Mutating a nanobody against a cyanobacterial DUF4258 protein

The target is a DUF4258 domain-containing protein from Cyanophyceae, possibly a single domain of a longer chain. The site lies mostly on strands and loops, with a little helix, and mixes hydrophobic side chains with polar and charged ones.

Target sequence: MDFILSKHAADELNKAGRSQIKQEWIHRTLTTPEYLDQDNRTNTIRVWKRIPEFGNRALRVVYNPDTEPITVVTVFFDRGYKR

Starting nanobody: EVQLVESGGGLVQPGGSLRLSCAASGFTYTDGSAIHWVRRAPGKGEELVARLIVIHDLTYYADSVKGRFTISADISKNTAYLQMNSLRVEDTAVYYCARRVGEGGGLTDTSAFAHWGQGTLVTVSS

Numbering runs sequentially along each chain, without an antibody scheme. All structures and changes in binding here are computed, and none is measured at the bench.

In the starting model, the binder's CDR2 lays I53, H56 and L58 across target P33, L36, I45, Y63 and P65, while its R51 hydrogen bonds to target Q38 and N43. In CDR1, A34 rests on target P65 and H36 hydrogen bonds to target D66. In CDR3, R100 forms a salt bridge with that same aspartate, and L107 meets target N40.

Round 1 tries A34W+I53M, and predicted affinity is far lower than for the starting design. Both original side chains sit against target P65, with I53 also touching target I45. The variant cannot be placed reliably, so its contacts are unknown. An indole and a longer methionine may crowd the proline, though their effects cannot be separated.

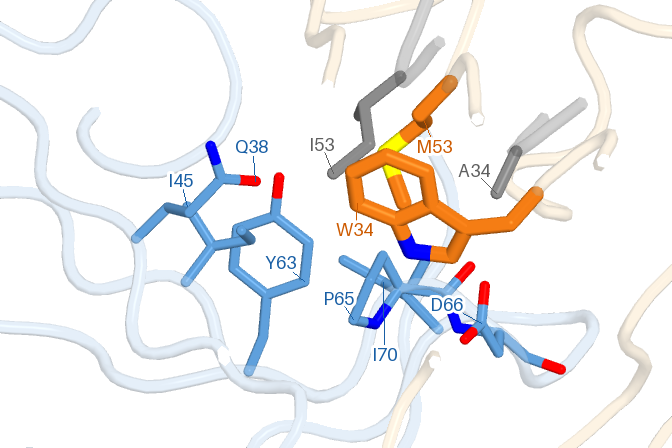
A34W+I53M laid onto the earlier pose, with old side chains in gray, new ones in orange and target residues, including I45 and P65, in blue. Each close-up shows one of several predicted models, with close polar atoms joined by dashes; a bond that most other predictions lack is treated as absent in the text.

In round 2, G32Y+R51Y is predicted to destabilize the complex greatly. G32 in CDR1 only grazes target P65 and I70, whereas R51 bonds to the amides of target Q38 and N43. No dependable binding mode emerges. Tyrosine probably cannot reproduce arginine's spread of hydrogen bond donors, and a ring replacing glycine may add its own cost.

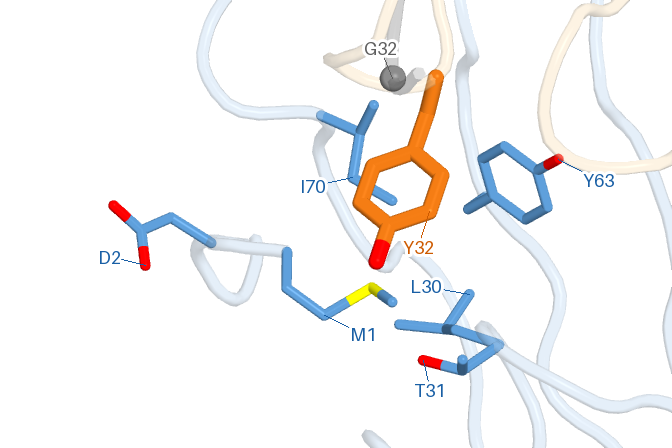
G32Y near target M1, L30, Y63 and I70.

Round 3, R51S+R99P, also gives much lower predicted affinity, and the binder's position becomes uncertain. Serine is presumably too short to span target Q38 and N43. R99 makes only a glancing contact with target E68, but proline at the base of CDR3 could reshape the whole loop.

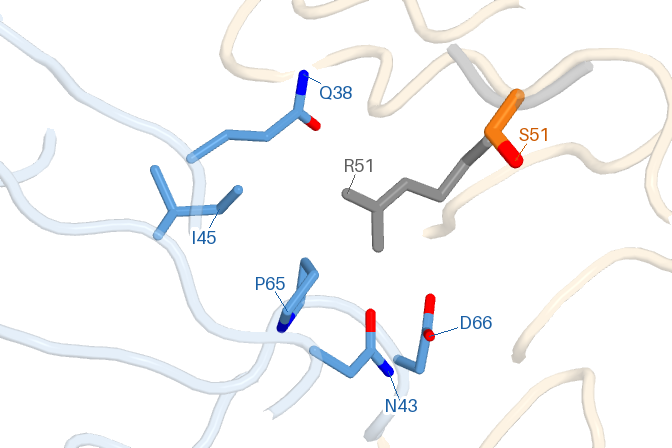
R51S laid onto the earlier pose, beside target Q38, N43 and D66.

Round 4 makes the single mutation L107H, which lowers predicted affinity. The leucine lies against target N40, and their backbones share a hydrogen bond. Histidine could in principle keep that bond, yet the model finds no convincing placement for the variant. This suggests that the leucine side chain helps seat this part of CDR3.

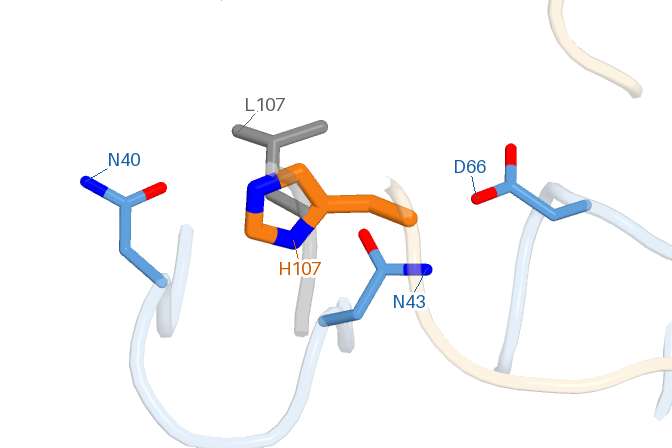
L107H with target N40, N43 and D66.

With A34K+L58R in round 5, predicted affinity is far lower. A34 originally touches target P65, and L58 nestles among target L36, Q38 and I45. The new contacts cannot be read with confidence, but both mutations bring long, charged side chains to largely nonpolar surfaces, where burying them is likely to be costly.

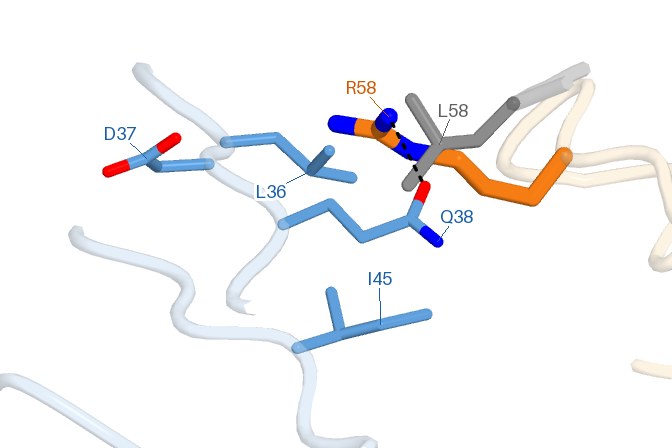
L58R beside target L36, Q38 and I45.

Round 6 combines T59D+L107S and is predicted to destabilize the complex. T59 in CDR2 bonds to target Q38 through its own backbone, so that contact says little about what aspartate would do. Serine removes most of the side chain that covers target N40, a plausible cost, although the variant's binding mode is unresolved.

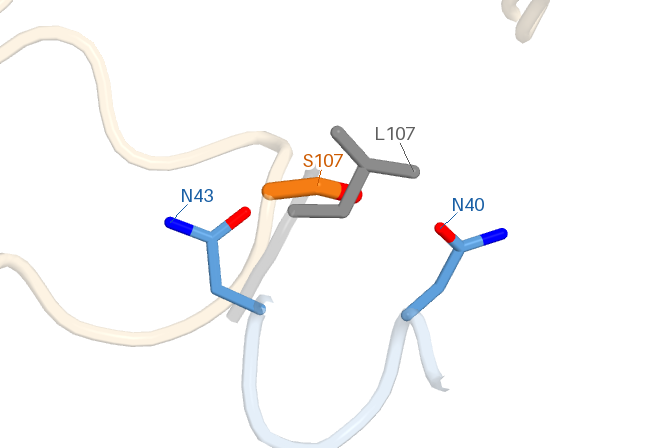
L107S next to target N40 and N43.

In round 7, R51A+T59Q leaves predicted affinity much lower. Again there is no trustworthy arrangement to inspect. Alanine cannot make arginine's side-chain bonds to target Q38 and N43, while glutamine could retain the backbone bond of T59. That makes R51A the likelier culprit, without isolating it.

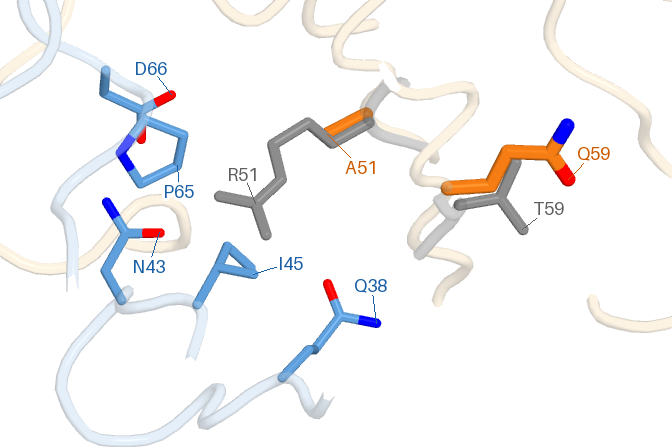
R51A+T59Q laid onto the earlier pose, with target Q38, N43 and I45.

Round 8 brings G32I+R51Q, predicted to destabilize the complex severely, with no settled orientation for the binder. Glutamine can hydrogen bond, but it lacks arginine's charge and may not reach both target Q38 and N43. Isoleucine also adds branched bulk where glycine skims target P65 and I70. The starting nanobody remains the best design so far.

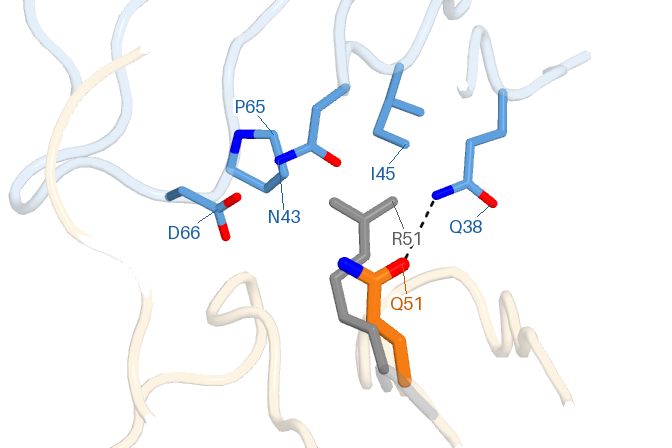
R51Q near target Q38, N43 and D66.

Round 9 tries S33R+E103M, and predicted affinity is higher. In CDR1, S33 hardly reaches target E68, whereas arginine lies along it and forms a salt bridge. In CDR3, methionine settles against target N64 and T71, which the glutamate only brushes. Binder A34 also gains a backbone hydrogen bond with target P65. Adding a positive charge and removing a negative one plausibly suits this acidic target loop, though neither mutation can take sole credit. Both are carried forward.

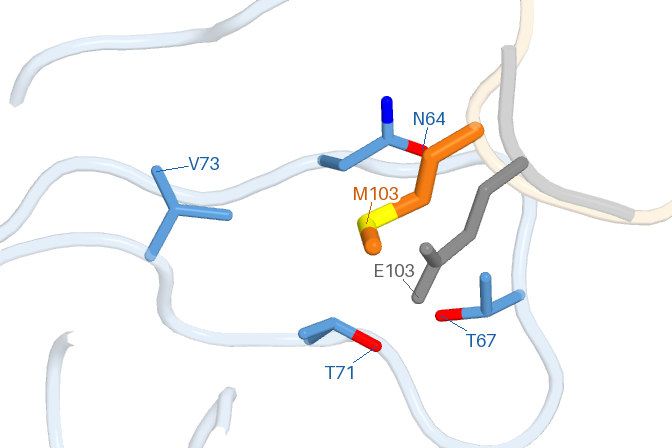
E103M with target N64, T67, T71 and V73.

In round 10, G32A+I55S lowers predicted affinity relative to the new best design so far. Alanine gains contact with target M1 and Y63, but serine in CDR2 gives up the isoleucine's packing against target M1 and T31. The backbone bond from binder A34 to target P65 also disappears. These losses may outweigh what the added methyl group offers.

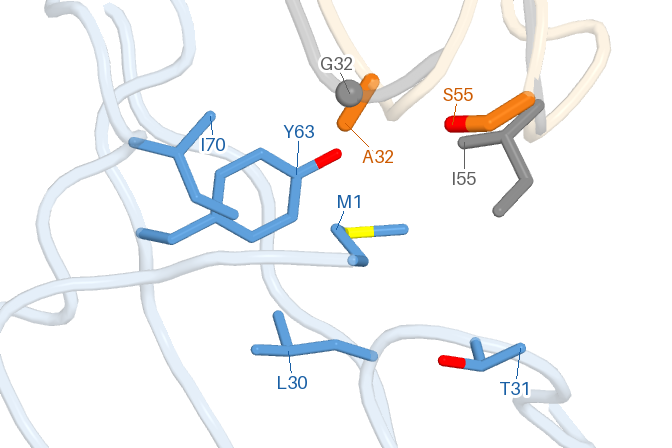
G32A+I55S beside target M1, T31 and Y63.

Round 11, R33Y+L107S, is predicted to destabilize the complex greatly, and the binder can no longer be positioned reliably. Tyrosine cannot form the salt bridge with target E68, and serine offers target N40 much less surface than leucine. The variant probably weakens separate parts of the interface at once.

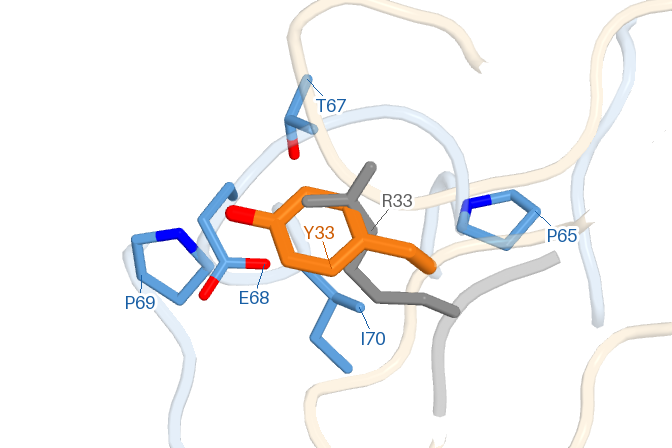
R33Y laid onto the earlier pose, near target P65, E68 and I70.

For R100N+G102K in round 12, predicted affinity is far lower. Asparagine loses the salt bridge to target D66 and only skirts that loop. Lysine finds no lasting partner where glycine lay close to target N64, D66 and T67. Binder R51 now pairs with target D66 and binder M103 touches target T67, but L107 loses its backbone bond to target N40. A positive charge nearby apparently does not replace one held in the original geometry.

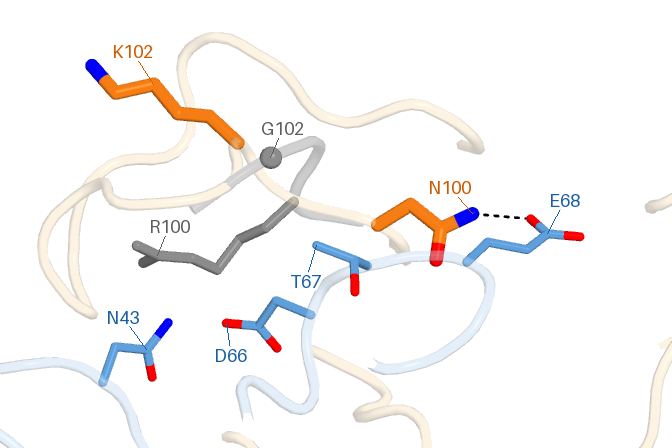
R100N+G102K with target D66, T67 and E68.

Round 13 introduces G32S+R33K, and predicted affinity is essentially unchanged. Lysine keeps the salt bridge to target E68 with less packing, serine picks up target M1, and binder A34 loses its backbone bond to target P65. Either positive side chain seems workable at binder position 33, although opposing effects could be cancelling. The round 9 design stays.

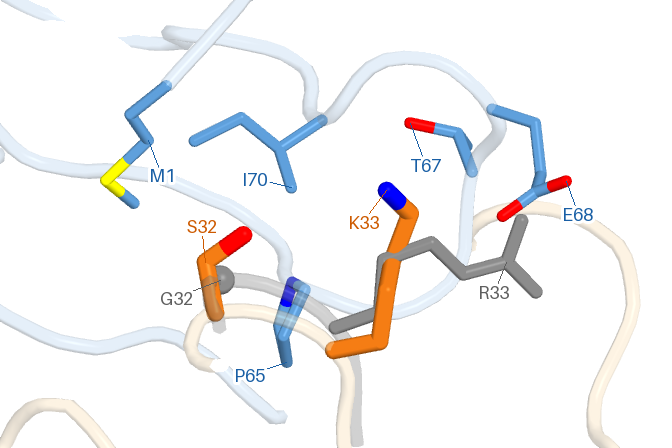
G32S+R33K near target M1, P65 and E68.

In round 14, D31S alone is predicted to stabilize the complex. This CDR1 aspartate scarcely meets target M1, and serine has no persistent target contact. Binder R33 even loses its packing against target E68, so the contacts do not explain the gain. Removing negative charge from a binder facing an acidic site is one possibility. The mutation is kept.

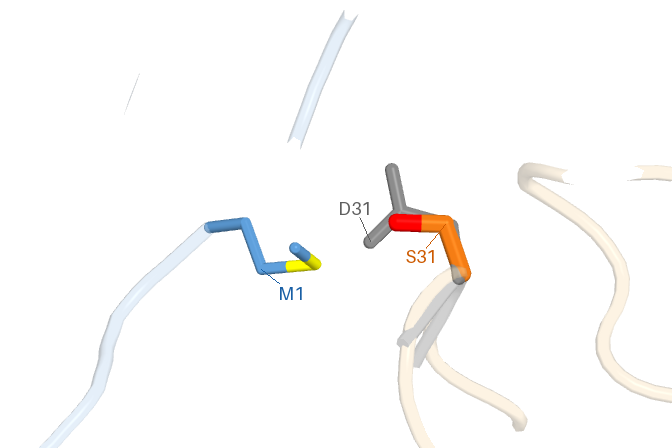
D31S and target M1.

Round 15 adds G32E+G106S, giving higher predicted affinity. Glutamate lies against target M1 and I70, and serine in CDR3 against target R41, where both glycines made only marginal contact. Binder R33 regains its packing with target E68, and binder R99 forms a salt bridge to it too. In exchange, binder I55 leaves target M1, and binder H56 loses a hydrogen bond to the backbone of target L30. The benefit may come from filling gaps or from a better fit around target E68. Both mutations join the best design so far.

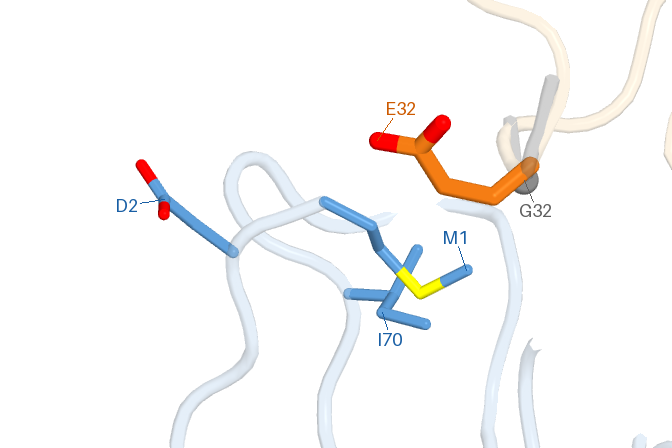
G32E beside target M1, D2 and I70.

Round 16, E32M+R51H, is predicted to destabilize the complex. Methionine extends the contact with target M1 and I70 to L30 and Y63, while histidine keeps the bond to target Q38 but misses N43. Binder T59 loses its bond to target Q38, binder R33 shifts its packing from target E68 to D66, and binder H56 recovers its bond to target L30. The extra hydrophobic contact may fail to repay a thinner polar network around target Q38 and N43.

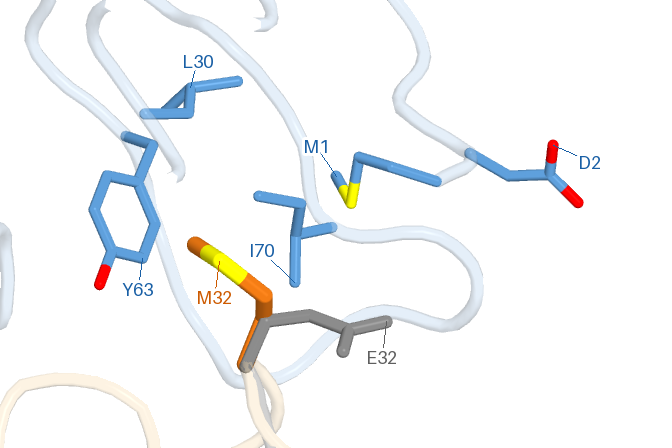
E32M among target M1, L30, Y63 and I70.

In round 17, I53W makes predicted affinity much lower. Tryptophan retains target I45 and P65, reaches M1 and I70, and hydrogen bonds to Y63. Binder I55, H56 and Y60 gain contacts as well. However, binder A34 loses both its packing and its backbone bond with target P65, and binder E32 comes off target I70. The large ring appears to win its contacts by wedging CDR1 away.

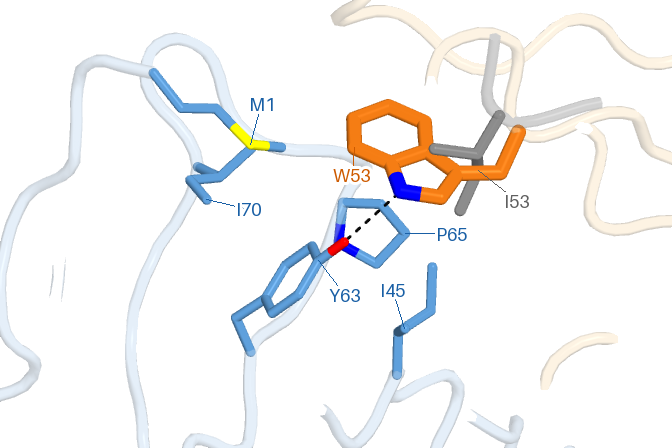
I53W with target I45, Y63, P65 and I70.

The best design overall is that of round 15, carrying D31S+G32E+S33R+E103M+G106S. Its predicted affinity is far higher than the starting nanobody's, and its interface is modelled with confidence.

Final nanobody: EVQLVESGGGLVQPGGSLRLSCAASGFTYTSERAIHWVRRAPGKGEELVARLIVIHDLTYYADSVKGRFTISADISKNTAYLQMNSLRVEDTAVYYCARRVGMGGSLTDTSAFAHWGQGTLVTVSS

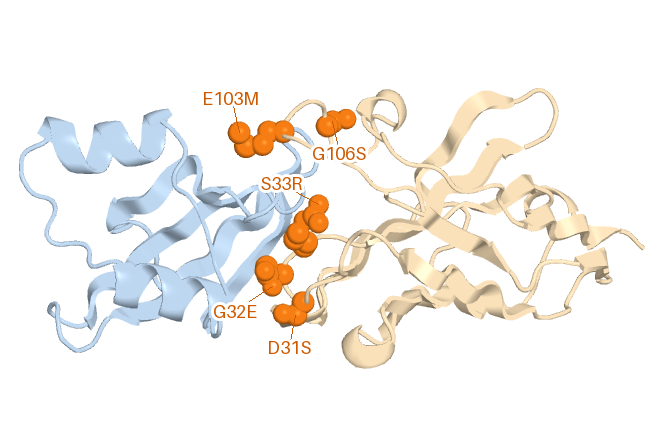
The final complex, with the target in pale blue, the binder in pale orange and side chains that differ from the start as orange spheres.

The predictions favor a binder that meets target D66 and E68 with well-placed positive charges: R100 for the former, and R99 with arginine, or perhaps lysine, at position 33 for the latter. Target Q38 and N43 appear to want a long hydrogen bond donor at binder position 51. Every variant lacking that arginine fares worse, though each carries a second mutation. Over the nonpolar patch, the favored binder has a small A34, aliphatic I53 and L58, and H56 against target Y63, with I55 alongside at target T31.

Around this core, the predictions favor binder L107 at target N40, M103 at target N64 and T71, and G102, whose backbone bonds to that of target D66 in the final model. Serine is preferred to aspartate at binder position 31, and E32 and S106 help as a pair. The changes to avoid are bulk beside target P65, charge on the hydrophobic patch, polar replacements for binder L107, and shorter side chains in place of binder R51 or R100.